Client: Which surface of the target does this minibinder cover?

Consultant: The target is dihydrofolate reductase from Candidatus Roizmanbacteria. The binder's three helices cover a hydrophobic patch formed by target helices, along with neighbouring loops and a rim rich in lysine and arginine. The structures and binding effects described here are plausible, but they are computed, not measured.

Client: The target sequence is: MTISLIAALTEKRVIGNKNRIPWHIKDDLLHFKHLTLNHTVIMGRTTFDSLMEYYKKSGRPLPDRRHVIVSRDTDYTVDLPGCFIAHSVDSALKIAVEKETAAILATASVAKGGPEGEGEVFVSGGASIFKQTIGQADRLHLTIVQGEFEGDTYFPDYSEFKKVVGKEDKKTDTGLTYTFLDLER

The starting binder is: NDEDEKEEKLKEMLKIALEVEREIRKKNPDYEPDYTEEEIEEILKEYAEDYFEEDDDEFEYLLIIKLFQ

What happens with N28Y and I65L?

Consultant: The modelled interaction gets stronger, and this mutant becomes the baseline. In the binder's loop, Asn28 hydrogen-bonds to target Thr46, whereas Tyr28 lies against Thr46 and Asp49 and bonds to Arg45 and Asp49. In helix 3, Leu65 keeps target Phe32 but loses Leu51. Tyrosine's longer reach may help, though neither swap is tested alone.

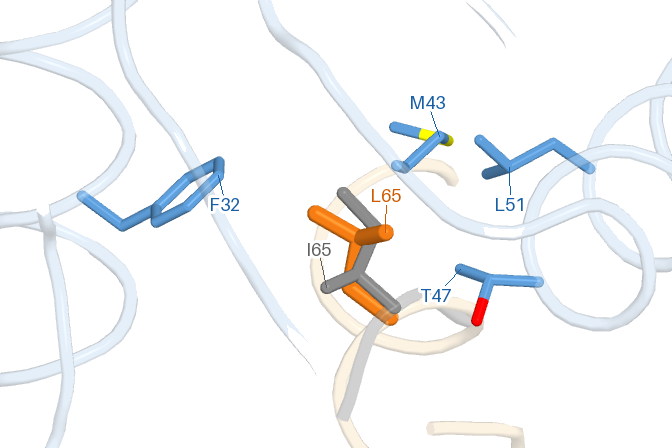
I65L near target Phe32 and Leu51, with the old side chain gray, the new one orange and target residues blue. Throughout, dashed lines are the polar contacts of just the one model drawn; the text follows the consensus of the predictions, so the two can differ.

Client: What about Y31I with Y61N?

Consultant: They weaken the modelled interaction. Tyr61 in binder helix 3 nestles among target Leu51, Tyr55, Pro63, Arg65 and His67, hydrogen-bonding to His67; the smaller Asn61 keeps only Pro63. The loop swap to Ile31 also loosens contact with target Thr46. Losing either ring could be responsible.

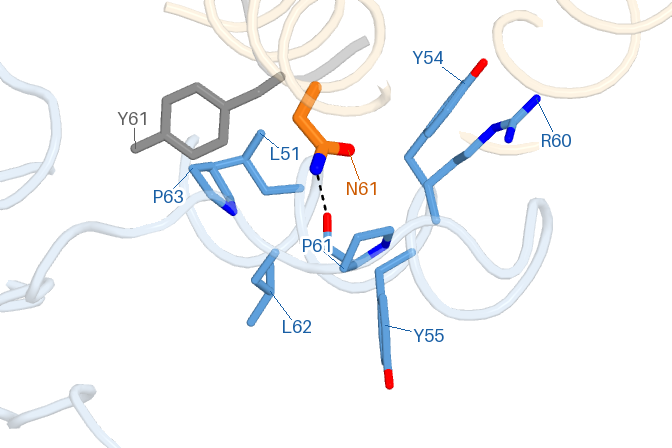
Y61N among target Leu51, Tyr55 and Pro63.

Client: And E23K with D50W?

Consultant: The modelled interaction is about the same, so the baseline stays. Lys23 in binder helix 1 gains a salt bridge to target Glu53. In helix 2, Trp50 gives up aspartate's bridge to target Lys26, while still touching it and reaching Leu30.

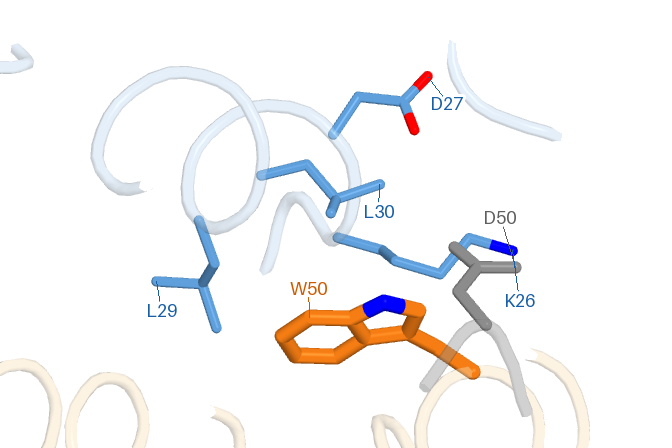
D50W beside target Lys26 and Leu30.

Client: How do E58P and E60T fare?

Consultant: The predicted interaction gets weaker, and the binder shifts position. Its helix 3 glutamates, Glu58 and Glu60, pair with target Arg65 and Arg60 respectively, and both salt bridges disappear. Pro58 only grazes target Arg60, while Thr60 meets Leu29. Lost charge pairing is a likely cause, though proline may also disturb the helix.

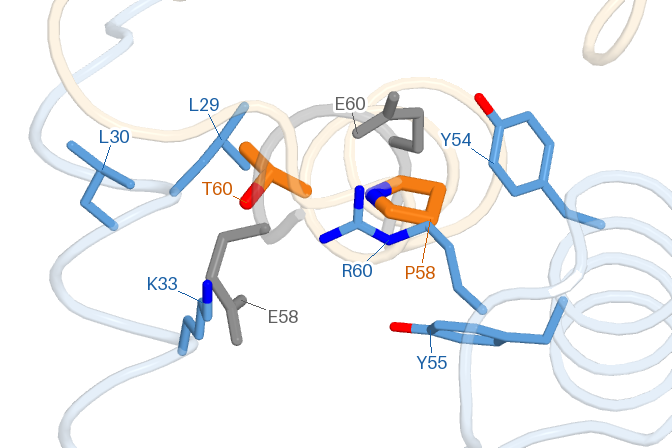
E58P and E60T near target Leu29, Lys33 and Arg60, with the old binder laid onto the new pose.

Client: What does F68S do?

Consultant: It weakens the modelled interaction. Phe68 in binder helix 3 rests on target Ser50, and its backbone bonds to Thr47. Serine keeps neither contact, and the binder moves, breaking the bridge from its Glu58 to target Arg65. The ring probably helps seat the helix.

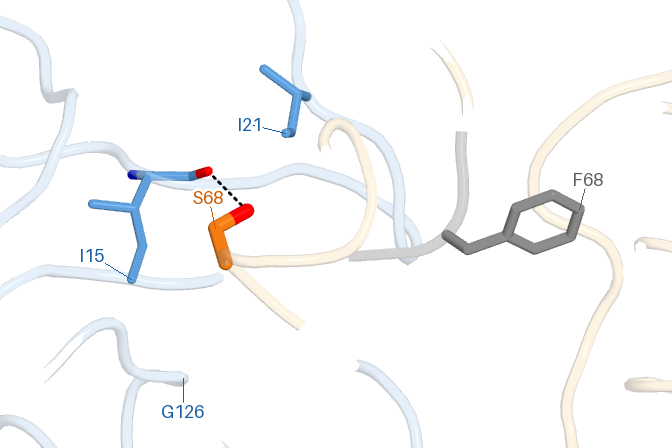
F68S near target Ile15, Ile21 and Gly126, with the old binder laid onto the new pose.

Client: Suppose the swaps are E32N and Y61W?

Consultant: The modelled interaction comes out weaker. Binder Trp61 makes broad contact and bonds to the backbone of target Pro61, but loses tyrosine's contacts with Arg65 and His67. In the binder's loop, Asn32 loses a backbone bond to target Asn19. Taken with Y61N, this suggests tyrosine's particular fit matters more than bulk, although both mutants carry a second swap.

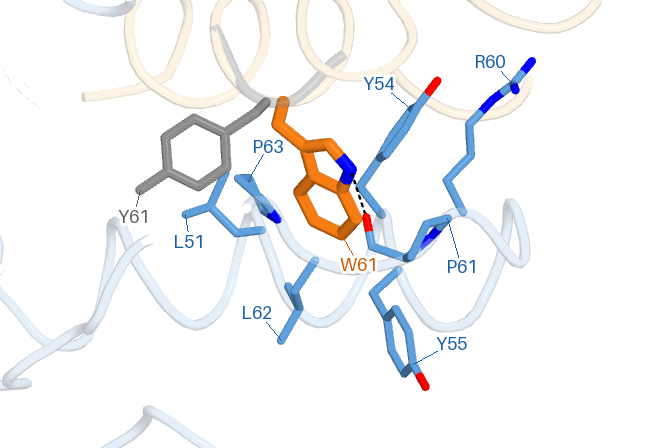
Y61W among target Tyr54, Tyr55, Pro61 and Pro63.

Client: What about Q69E?

Consultant: Predicted binding weakens. The binder's terminal Gln69 lies against target Ile21, while Glu69 merely brushes Thr47, Gly125 and Gly126. Backbone bonds from binder Asp34 to target Arg20 and binder Phe68 to target Thr47 also go. The two side chains have similar shapes, so the added charge is the likely problem.

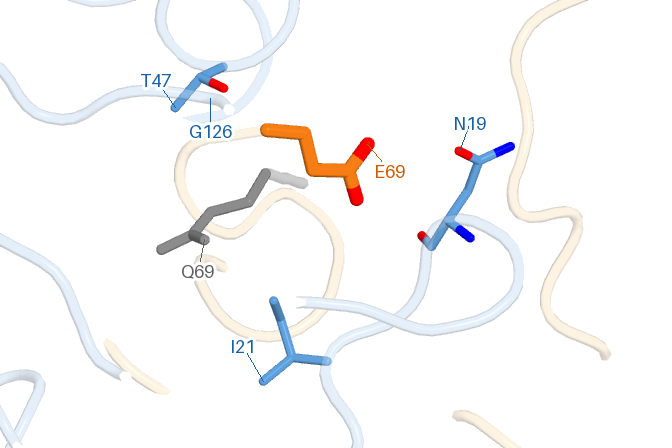
Q69E near target Ile21, Thr47 and Gly126.

Client: And E23K by itself?

Consultant: The modelled interaction is essentially unchanged, and the swap is not kept. Binder Lys23 again pairs with target Glu53, but it also sits near target Lys57, where repulsion may cancel the gain. This suggests that D50W, its earlier partner, has little net effect either.

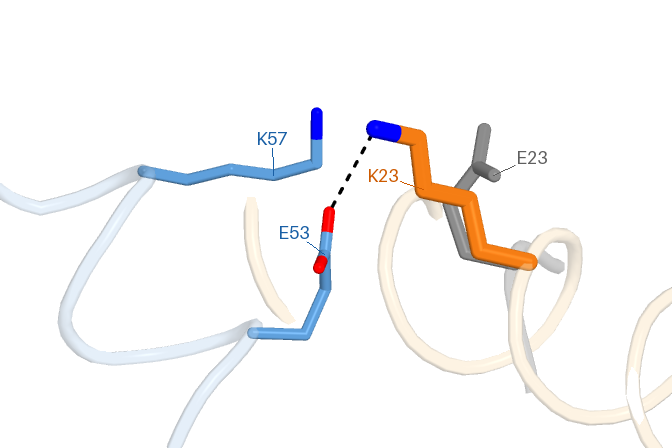
E23K beside target Glu53 and Lys57.

Client: What comes of P33Q?

Consultant: The modelled interaction gets much weaker. Pro33 in the binder's loop sits against target Asn19 and Arg20. With glutamine, the binder cannot be placed reliably, so its new contacts are unknown. Proline restricts the backbone and may hold this loop in a shape that fits the target.

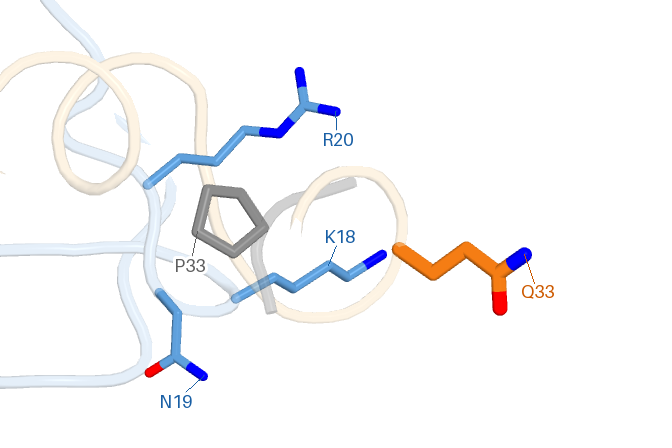
P33Q near target Lys18, Asn19 and Arg20, with the mutant laid onto the earlier design's pose.

Client: How about I24M with D57E?

Consultant: This pair strengthens the modelled interaction, and both swaps join the baseline. Met24 in binder helix 1 keeps isoleucine's contacts with target Asp49 and Ser50 and adds Thr46. In helix 3, Glu57 retains a backbone bond to target Tyr55 but loses the bridge to Arg60. Methionine's flexible reach may explain the gain, but the two effects are not separated.

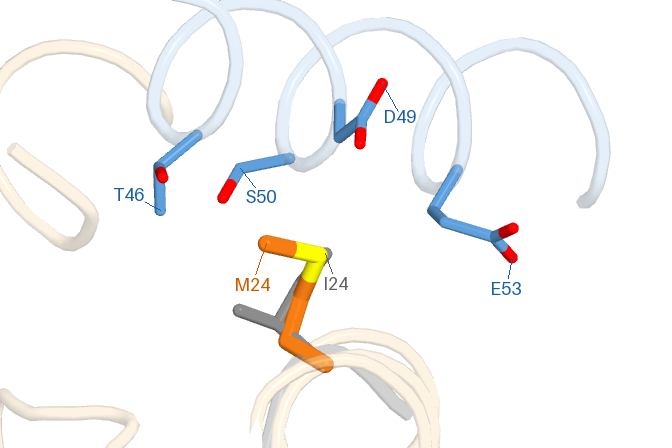
I24M beside target Thr46, Asp49 and Ser50.

Client: What do I16V, Y28E and D55A do together?

Consultant: They make the modelled interaction weaker. Val16 in binder helix 1 keeps target Tyr54 but no longer reaches Ser58. Binder Glu28 loses tyrosine's bonds to target Arg45 and Asp49, and loop residue Ala55 loses a marginal contact with target Lys33. The lost tyrosine is my main suspect, though any of the swaps could contribute.

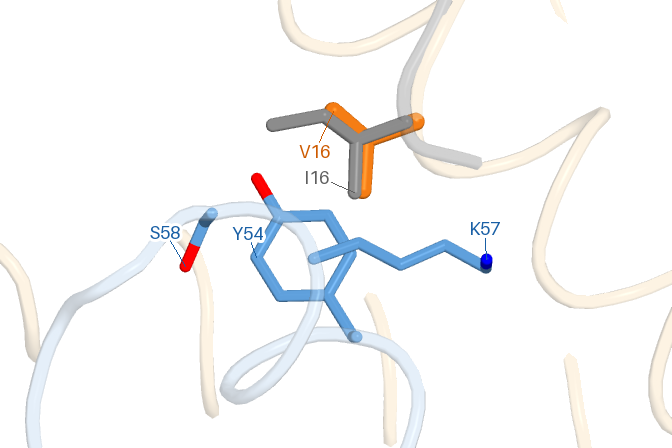
I16V near target Tyr54, Lys57 and Ser58.

Client: And I64V?

Consultant: The modelled interaction gets much stronger, making this the baseline. Val64 in binder helix 3 stays against target Leu51 and Tyr54 while releasing Ser50. Elsewhere, binder Glu12 gains a salt bridge to target Arg60, and binder Glu46 a hydrogen bond to target His24, though some other contacts go. Trimming one carbon may let the binder settle better; the local contacts alone do not explain so large a gain.

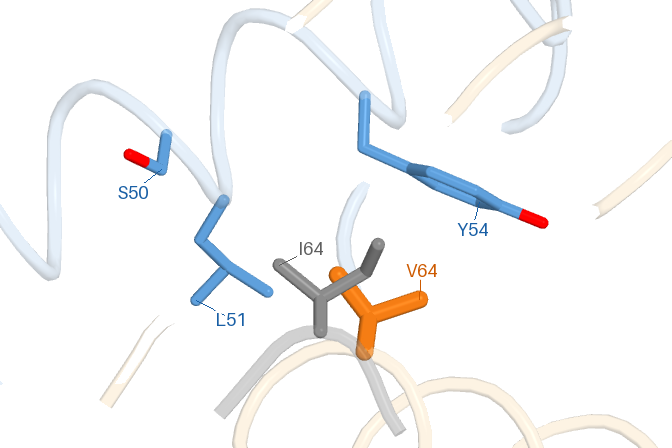
I64V beside target Ser50, Leu51 and Tyr54.

Client: What about A17V, D56E and F59Y?

Consultant: The predicted interaction strengthens, and all three are carried forward. Val17 in binder helix 1 presses against target Tyr54, which alanine hardly reaches. In helix 3, Glu56 has no steady contact, like the aspartate before it, and Tyr59 keeps phenylalanine's contacts with target Leu29 and Leu30. Binder Phe68 also regains its backbone bond to target Thr47, lost with I24M and D57E. Fuller hydrophobic packing is a plausible reason, but no single swap can be credited.

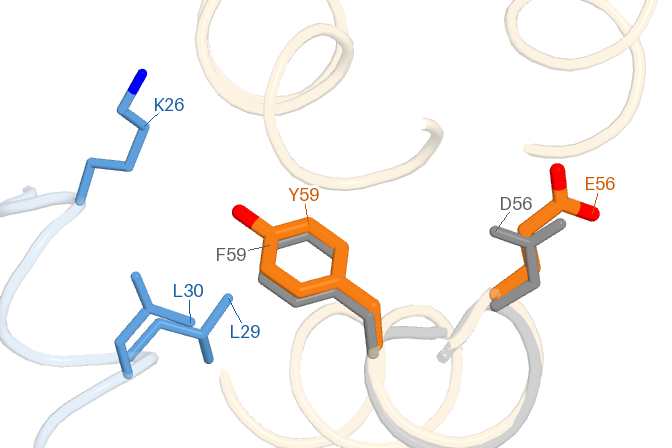
F59Y and D56E with target Lys26, Leu29 and Leu30.

Client: How does a mutant with E32K and E46F do?

Consultant: Its modelled interaction is far weaker. Phe46 in binder helix 2 contacts target His24 and Lys26 but sacrifices glutamate's hydrogen bond to His24. Binder Lys32 only skims target Asn19, where glutamate rests, and brings positive charge near Lys18. The backbone bond from binder Asp34 to target Ile21 goes too, as does the bridge from binder Glu12 to target Arg60. Removing two acids may suit this basic rim poorly.

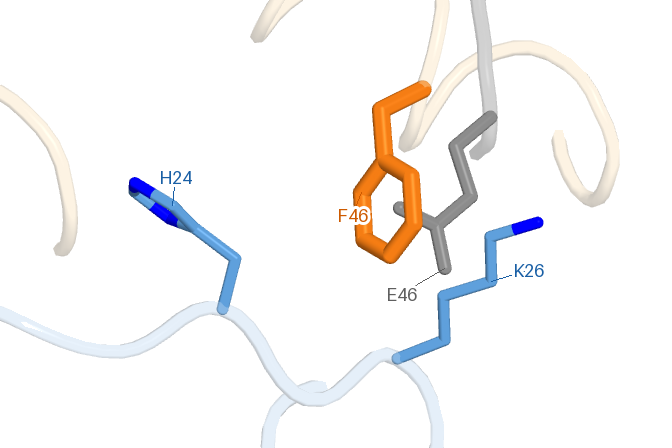
E46F beside target His24 and Lys26.

Client: And R25K?

Consultant: The modelled interaction holds about level, so the baseline stays. Neither side chain at this helix 1 position contacts the target steadily, and the charge is preserved, which probably explains the result.

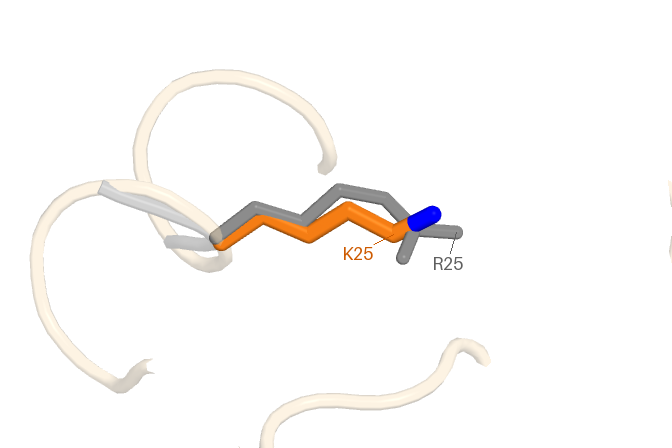
R25K, with no target residue close enough to be drawn.

Client: Which design is best overall?

Consultant: The one carrying A17V, I24M, N28Y, D56E, D57E, F59Y, I64V and I65L. Its modelled interaction is much stronger than the starting design's, and its interface is predicted with confidence.

Its sequence is: NDEDEKEEKLKEMLKIVLEVEREMRKKYPDYEPDYTEEEIEEILKEYAEDYFEEDEEEYEYLLVLKLFQ

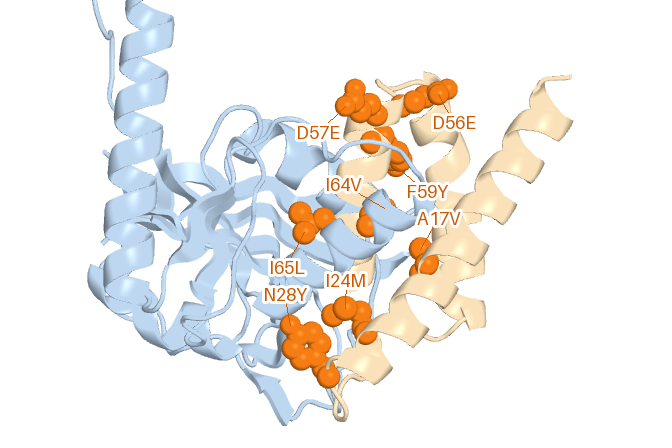
The whole final complex, with the target pale blue, the binder pale orange and side chains that differ from the start as orange spheres.

Client: So what does this target want from a binder?

Consultant: The predictions favor a closely fitted hydrophobic face on helix 3. Binder Tyr59, Leu62, Val64 and Leu65 cover target Leu29, Phe32, Leu51 and Tyr54, with valine clearly preferred to isoleucine at 64. Binder Tyr61 supplies a ring and a hydrogen bond, while Phe68 and neutral Gln69 appear to secure the chain's end. They also favor nonpolar side chains at binder positions 16, 17, 20 and 24, proline at 33 and probably tyrosine at 28, though several of these preferences rest on contacts or combined swaps.

Around that core, the favored design sets binder acids at 12, 39, 50, 54, 58 and 60 against the target's lysines and arginines, with binder Glu46 bonding to target His24. The predictions argue against glutamine at 33, serine at 68 and negative charge at 69. More tentatively, they argue against replacing Tyr61 or removing the binder's glutamate pairs at 32 and 46 or at 58 and 60.